Substitutions in a nanobody designed against 6-carboxy-5,6,7,8-tetrahydropterin synthase

The target is 6-carboxy-5,6,7,8-tetrahydropterin synthase from Planctomycetota: MVRPTIPRAPETLSMSGASGVCVICIEGAQAIGMAGKSAYTRQVMYLNQIERSFSAAHALEIGGVREAIHGHNWSVSVIIAGPSLDTDGLLVDFHALERTLDAIIGRFHNQNLNTTAPFDRINPSAELVAQYIAVQIVPSLPNGVRVQSVSIGEAPGCTATYINPFEGAER

The starting nanobody, numbered sequentially along its chain, is: QVQLQESGGGLVQPGGSLRLSCAASGFRLFTYDMRWYRQAPGEEREFVAFIKAFSDDTNYADSVKGRFTISRDNGKNTLYLQMNSLKPEDTAVYFCVAVDVNGVRSWGQGTQVTVSS

Co-folded model of the target and the binder:
């Protein structure tokens, strides 16, 4: 289990009174194409988060038993992370990220997931939906920027999160 | 936790066929980018075939296009490489590889394929 450690600007989040050290350390984050070993234990990481929702139905097979099809309003939260900003001071353009996510989930909106690729071939659990969205977002990201997590809520208080640690990444 | 076990290698005559298998445990094959690599003695590992996570999209090295087919069986959680029209140049240790969304690679142990008369 990986807990995302949210970088805020150190000044804005450091309200604990203990010098305000709220450091997000992502060990092994390799400089893209550069270092095989990283010492980023205290490097500040930037996080961007976007949220979207879609409506879809699904039925899970659990222990060989298929449940009745039912619908949810699915919530999606995507957290992108990286240590460096571009020349405009951005980790990623929010509009571009939103367009990418909208394209991914637009295929699911008002659909039965069990008959919609790829979930016509694998159980459409919240966990696997989260993983699928993470996989689909990665190609659109700038170098050095990763999907840190994708959270899927299919009911109030019921959230599944796919966590993608930065360490050891090789593309 | 992620484990890959290849099988199906062996000795075959030129023009013959083999099917390699790669059984996965600890994860669902369909949700990872899956690849075959091979390594001939004294050479670097060479890409052979790729099947994309959550998709049937595939890609092949030019040297094997039309002769090799990558596929998977989700029910058995097993990746396959069907190798037809084998040539002596195909002699190598073949490796199954899973690549996660972070780019972290998990390699199998390899299975030997020898094409010889």
């Amino acid at each position: 289990m990986v807990r995302p450690t949210i970088p805020r600007a150190p000044e804005t989040l450091s309200m604990s009174g203990a010098s305000g050290v709220c450091v997000i350390c992502i060990e092994g984050a390799q400089a893209i194409g550069m270092a095989g070993k990283s010492a980023y234990t205290r490097q500040v990481m930037y996080l961007n988060q976007i949220e979207r929702s879609f409506s879809a139905a699904h039925a899970l097979e659990i222990g060989g038993v298929r449940e009745a099809i039912h619908g949810h309003n699915w919530s999606v939260s995507v957290i992108i992370a990286g240590p460096s900003l571009d020349t405009d001071g951005l980790l990623v353009d929010f509009h571009a990220l939103e367009r990418t996510l909208d394209a991914i989930i637009g295929r699911f909106h008002n659909q039965n997931l069990n008959t919609t690729a790829p979930f016509d071939r694998i159980n459409p659990s919240a966990e696997l939906v989260a993983q699928y969205i993470a996989v689909q977002i990665v190609p659109s990201l700038p170098n050095g920027v990763r999907v840190q997590s994708v959270s899927i809520g299919e009911a109030p208080g019921c959230t599944a999160t796919y966590i993608n640690p930065f360490e050891g990444a090789e593309r | 936790q992620v484990q890959l076990q290849e099988s199906g290698g062996g000795l075959v005559q030129p023009g013959g066929s083999l099917r390699l298998s790669c059984a996965a445990s600890g994860f669902r094959l369909f949700t990872y980018d899956m690849r075959w690599y091979r390594q001939a003695p004294g050479e670097e590992r060479e890409f052979v075939a790729f099947i994309k996570a959550f998709s049937d999209d595939t890609n092949y090295a030019d040297s094997v296009k039309g002769r090799f087919t990558i596929s998977r069986d989700n029910g058995k959680n097993t990746l396959y490489l069907q190798m037809n029209s084998l040539k002596p140049e195909d002699t190598a240790v073949y490796f199954c590889v899973a690549v996660d969304v972070n780019g972290v690679r998990s390699w199998g142990q390899g299975t030997q394929v020898t094409v010889s008369s």

All structures and outcomes described here are computed predictions, untested by experiment.

The first mutant has methionine in place of Arg28, valine in place of Thr31 and lysine in place of Val101. In the starting design, the initial reference, Arg28 grazes target Ile122, Thr31 hydrogen-bonds to target Gln131, and Val101 rests against target Val135, Val138, Tyr162 and Asn164. The combination is expected to hurt greatly. No reliable binding arrangement emerges, perhaps because a charge enters a mostly nonpolar patch while a hydrogen-bonding hydroxyl is lost.

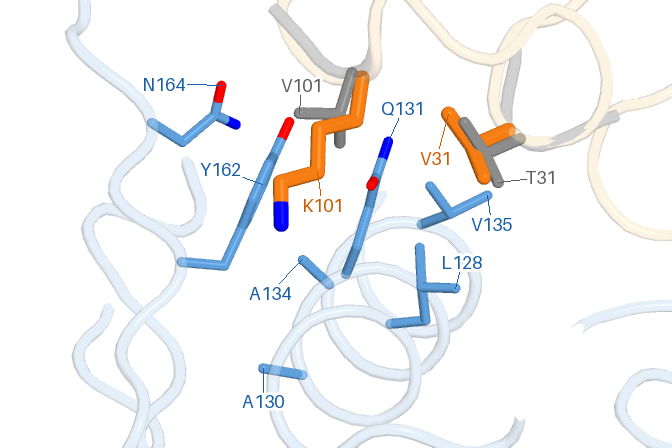
Lys101 and Val31 overlaid on the earlier pose near target Gln131 and Val135, with old side chains gray, new ones orange and target residues blue. Each close-up shows one of several predicted models, with close polar atoms joined by dashes; a bond that most other predictions lack is treated as absent in the text.

The second mutant puts leucine in place of Arg28, isoleucine in place of Val99 and arginine in place of Val104. Arg28 brushes target Ile122, Val99 has no lasting contact, and Val104 meets target Gly168. These substitutions are expected to help, and the mutant becomes the reference. Leu28 lies against target Ile122 and Leu128, Ile99 remains unengaged, and Arg104 skims target Asn164 and Glu170. Leucine's nonpolar packing is a plausible cause, although its contribution is not isolated.

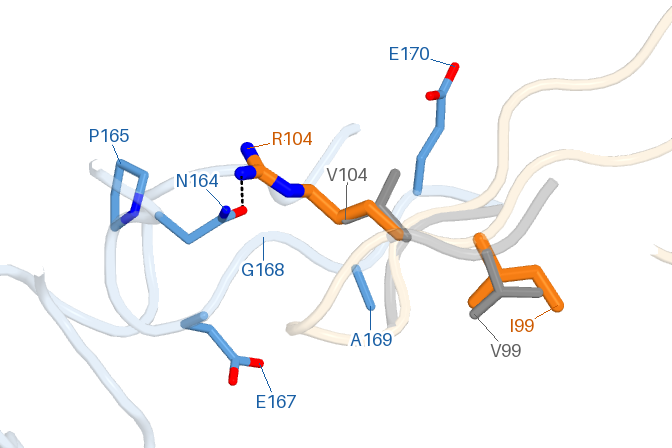
Arginine in place of Val104 and isoleucine in place of Val99, with target Asn164, Gly168 and Glu170.

Glutamine in place of Arg105 alters a CDR3 residue with no persistent target contact. Little difference is expected, so the reference stands. Glutamine finds no partner either, which probably explains the indifference.

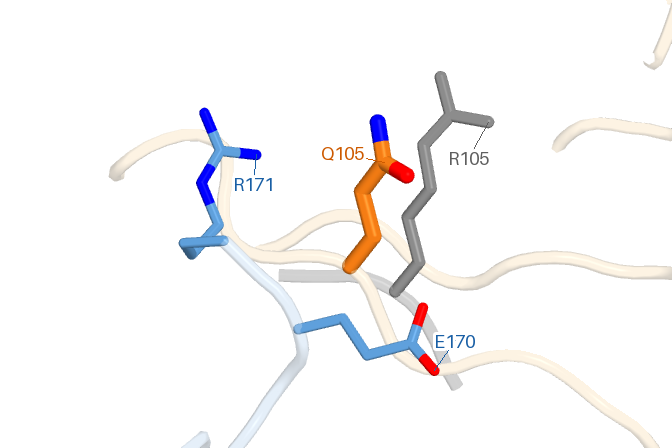
Glutamine in place of Arg105, with target Glu170 and Arg171.

Next come tyrosine in place of Phe30, aspartate in place of Phe54 and glutamate in place of Arg104. Phe30 covers target Pro118, Arg121 and Ile122; Phe54 sits against the target's helical Pro118, Gln131, Tyr132 and Val135; Arg104 makes only glancing contacts. The set is expected to hurt severely, and the complex cannot be modelled with confidence. Exchanging a well-packed ring for a small acid may be responsible, though the other substitutions could contribute.

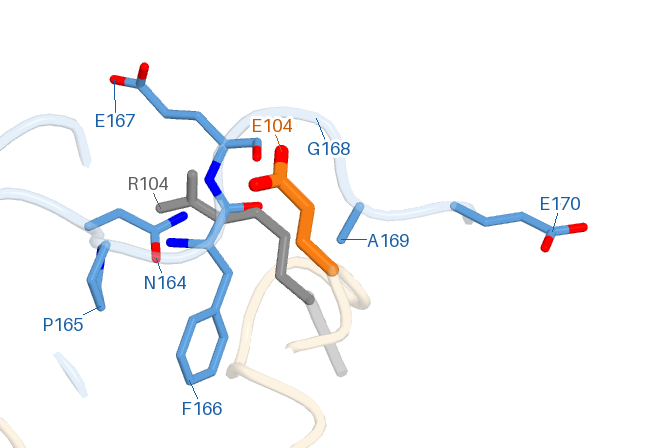
Glutamate in place of Arg104, beside the target loop from Asn164 to Glu170.

Isoleucine in place of Val101 enlarges a CDR3 side chain that now touches target Ala134, Val135, Val138, Tyr162 and Asn164. It is expected to help and is carried into the reference. Ile101 contacts only the target's helical Ala134, Val135 and Val138, while binder Thr31 trades its backbone hydrogen bond to target Gln131 for packing. The extra carbon may fit this nonpolar patch more snugly.

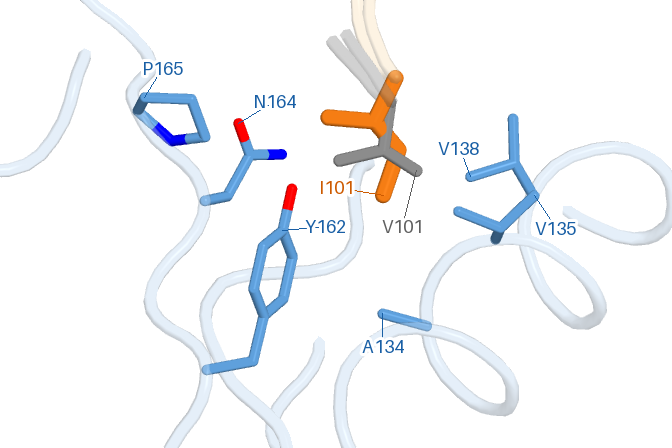
Isoleucine in place of Val101, with target Ala134, Val135 and Val138.

Threonine in place of Phe30 removes the CDR1 ring that spans target Pro118, Arg121 and Ile122. This is expected to hurt. Of those contacts only Ile122 remains, suggesting that threonine is too short to cover the surface.

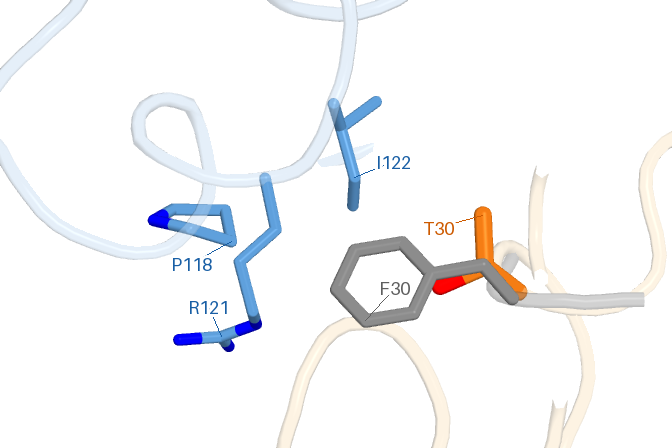
Threonine in place of Phe30, with target Pro118, Arg121 and Ile122.

Aspartate in place of Asn102 changes a CDR3 residue that hydrogen-bonds to target Asn164 and leans on target Phe166. The expected effect is neutral, and the reference is retained. The pose shifts, with Asp102 keeping the hydrogen bond and forming a salt bridge to target Arg146. Binder Ile101 leaves target Ala134 and gains Tyr162 and Asn164, so gains and losses may cancel.

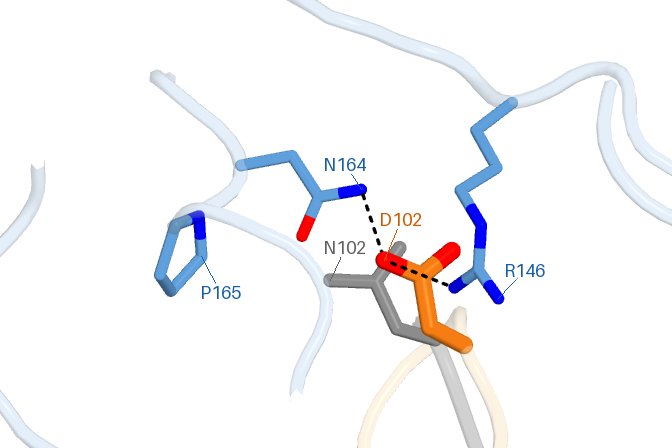
Aspartate in place of Asn102 near target Arg146 and Asn164, with the old binder overlaid on the new pose.

Leucine in place of Phe54 puts an aliphatic side chain where the CDR2 ring meets target Pro118, Gln131, Tyr132 and Val135. This single substitution is expected to hurt greatly. The nanobody has no dependable placement, implying that the site needs the ring's size or flatness as well as its hydrophobicity.

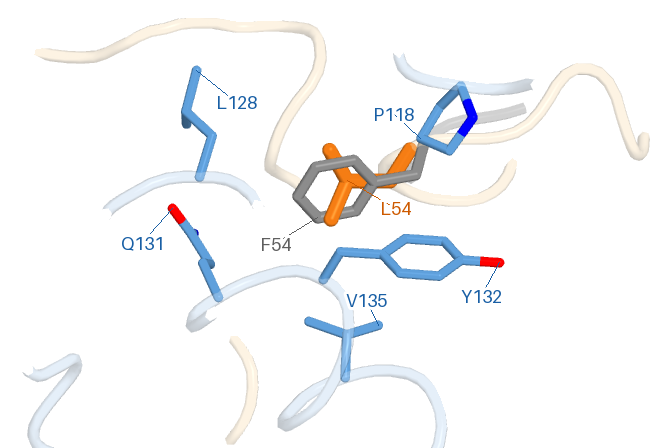
Leucine in place of Phe54, with target Pro118, Tyr132 and Val135.

Another mutant combines valine in place of Phe54, asparagine in place of Ile101 and lysine in place of Arg104. Phe54 and Ile101 both touch target Val135, and in this reference Arg104 hydrogen-bonds to the backbone of target Pro165 and Glu167. Together they are expected to hurt badly. No convincing complex forms, possibly because two nonpolar contacts are disrupted at once.

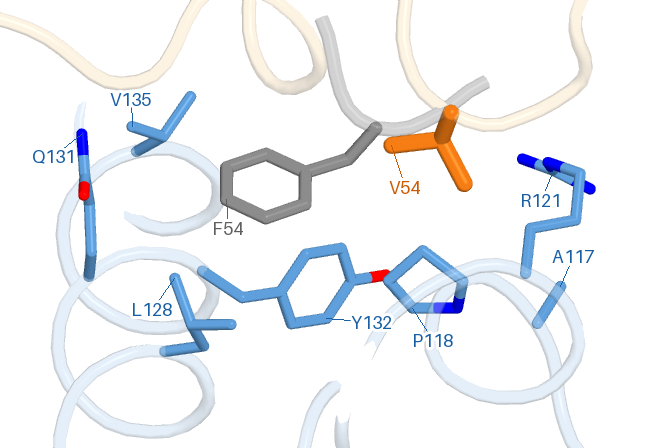
Valine in place of Phe54, with target Pro118, Gln131 and Tyr132.

Isoleucine in place of Thr31, asparagine in place of Asp56 and leucine in place of Ile101 involve all three CDRs. The original residues respectively hydrogen-bond to target Gln131, form a salt bridge with target Arg121, and cover the target patch around Val135. The mutant is expected to hurt markedly. Ile31 meets target Leu128 and Gln131 without the hydrogen bond, Asn56 scarcely reaches target Arg121, and Leu101 exchanges target Val135 for Tyr162 and Asn164. The new packing apparently cannot repay the lost interactions.

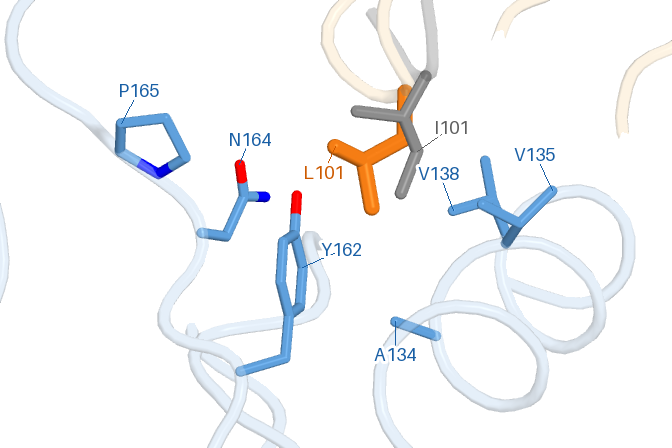
Leucine in place of Ile101, with target Val135, Val138 and Tyr162.

Valine in place of Phe54 then appears alone, at the contact with target Pro118, Gln131, Tyr132 and Val135. It is expected to hurt severely. No trustworthy pose remains, presumably because valine fills too little of the ring's space.

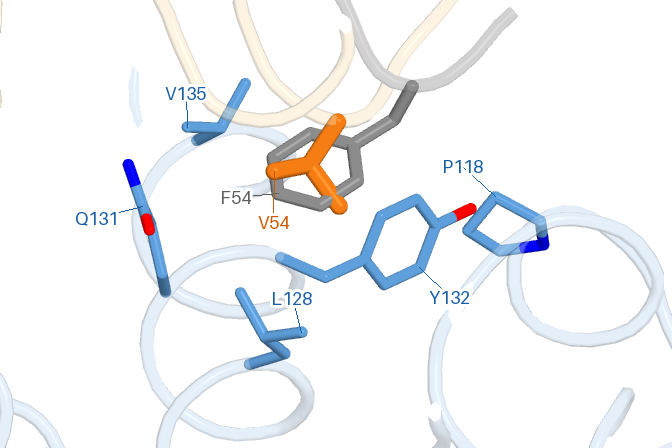
Valine in place of Phe54, with target Pro118, Tyr132 and Val135.

The next mutant carries isoleucine in place of Leu28, phenylalanine in place of Tyr32 and glutamate in place of Ile101. Leu28 touches target Leu128, Tyr32 grazes target Gln131, and Ile101 covers its helical patch. Overall, this is expected to hurt. Ile28 keeps its contact, Phe32 reaches target Pro165 and Phe166, and Glu101 stays on the patch while hydrogen-bonding to target Tyr162. Elsewhere, binder Val2 and Ala98 meet target Phe166, and binder Thr31 regains its backbone hydrogen bond, but Asn102 loses its bond to target Asn164. The cost of a carboxylate against nonpolar residues may outweigh the added contacts.

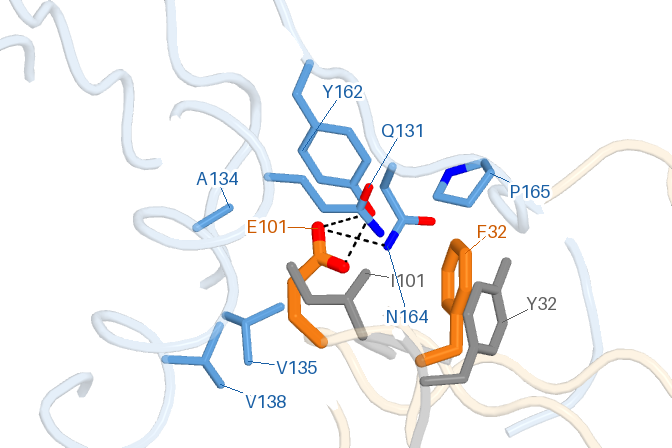
Glutamate in place of Ile101 and phenylalanine in place of Tyr32, with target Val135, Tyr162 and Pro165.

Glutamate in place of Phe30, isoleucine in place of Phe54 and valine in place of Asn102 alter both rings around target Pro118 and the amide bonded to target Asn164. They are expected to hurt greatly, leaving the binding geometry unresolved. This agrees with the single substitutions of either ring, although valine's share is unknown.

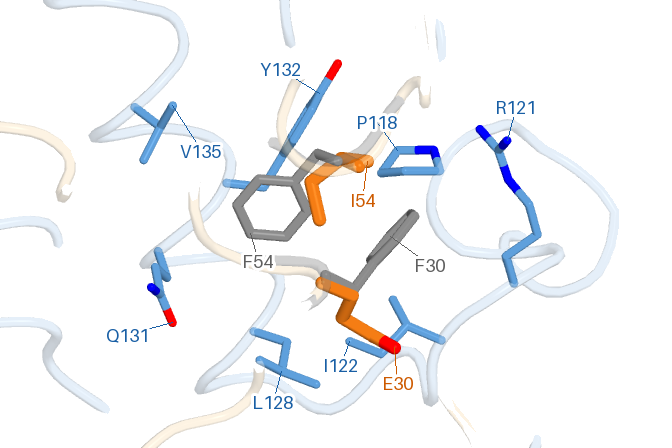
Ile54 and Glu30 overlaid on the earlier pose, with target Pro118, Arg121 and Tyr132.

A further mutant has glycine in place of both Phe30 and Tyr32, with valine in place of Arg104. These residues respectively cover the target surface around Ile122, brush target Gln131 and bond to the target's loop backbone. The combination is expected to hurt. Gly30 hardly reaches target Ile122 and Gly32 has no stable partner, while Val104 meets target Ala169 and Phe54 gains target Ile122. Lost packing, lost hydrogen bonds and a more flexible CDR1 could each contribute.

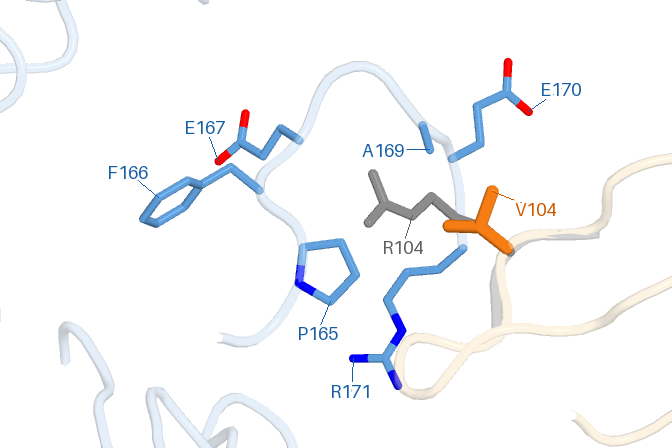
Valine in place of Arg104, with target Pro165, Glu167 and Ala169.

Valine in place of both Phe30 and Phe54, with threonine in place of Ile101, shrinks three side chains lying against the target's helical surface. This is expected to hurt badly. The model cannot place the nanobody securely, probably because too much nonpolar contact is removed.

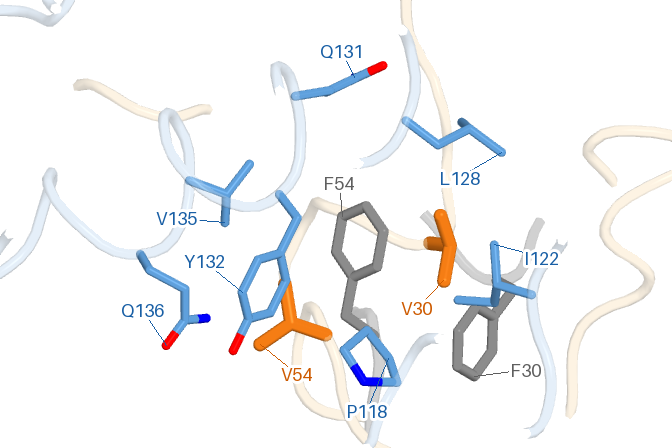
Valine in place of Phe54 and Phe30, with target Pro118, Ile122 and Tyr132.

Alanine in place of Ser55 removes a hydroxyl from a CDR2 residue that just reaches target Arg121. No appreciable change is expected, and the reference keeps serine. Alanine makes the same marginal contact, so the hydroxyl seems dispensable.

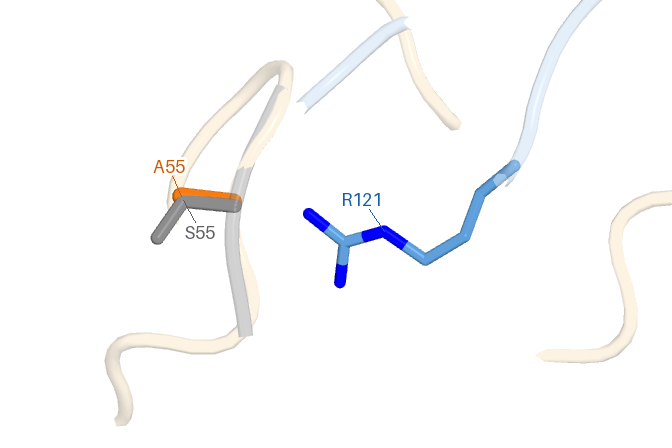
Alanine in place of Ser55, with target Arg121.

Leucine in place of Phe30, isoleucine in place of Thr31 and phenylalanine in place of Tyr32 alter the CDR1 stretch facing target Pro118, Arg121, Ile122 and Gln131. The set is expected to hurt severely. No well-defined complex results, perhaps because the Phe30 ring and Thr31 hydroxyl disappear together.

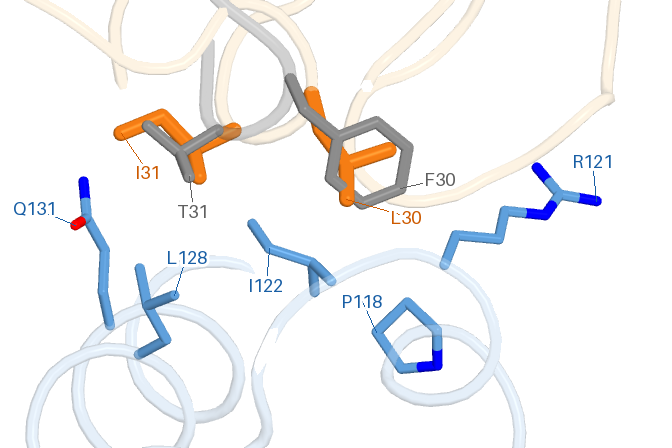
Leucine in place of Phe30 and isoleucine in place of Thr31, with target Pro118, Ile122 and Gln131.

The best design carries Leu28, Ile99, Ile101 and Arg104, has a confidently modelled interface, and is predicted to be far better than the start: QVQLQESGGGLVQPGGSLRLSCAASGFLLFTYDMRWYRQAPGEEREFVAFIKAFSDDTNYADSVKGRFTISRDNGKNTLYLQMNSLKPEDTAVYFCVAIDINGRRSWGQGTQVTVSS

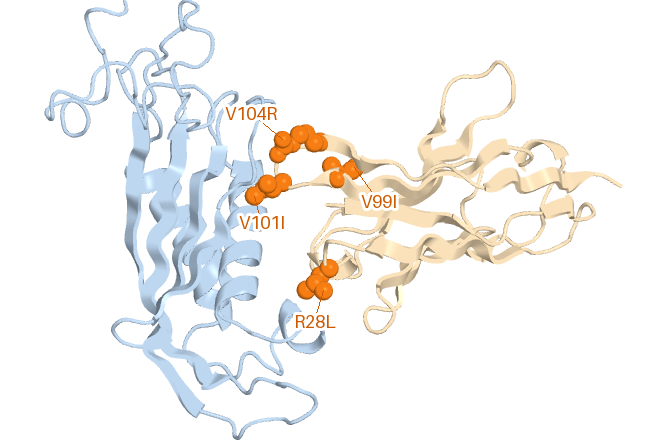
The final complex, with the target pale blue, the binder pale orange and side chains that differ from the start as orange spheres.

The predictions favor a binder that covers the target's helical surface with well-fitted nonpolar side chains. Phe54 appears most demanding, since neither leucine nor valine can replace it against target Pro118, Gln131, Tyr132 and Val135. Binder position 30 favors phenylalanine over threonine, and position 101 favors isoleucine over valine. Leu28 extends the packing to target Leu128, although its benefit is seen only alongside Ile99 and Arg104.

Around this core, the favored design keeps polar links from Thr31 to target Gln131, Asp56 to target Arg121, Asn102 to target Asn164, and Arg104 to the target's loop backbone, whose individual worth remains uncertain. Alanine at binder position 55, aspartate at 102 and glutamine at 105 are tolerated without gain. The predictions argue against shrinking either phenylalanine and, on evidence from combined substitutions only, against polar or charged residues at 101 or removing the hydroxyl at 31.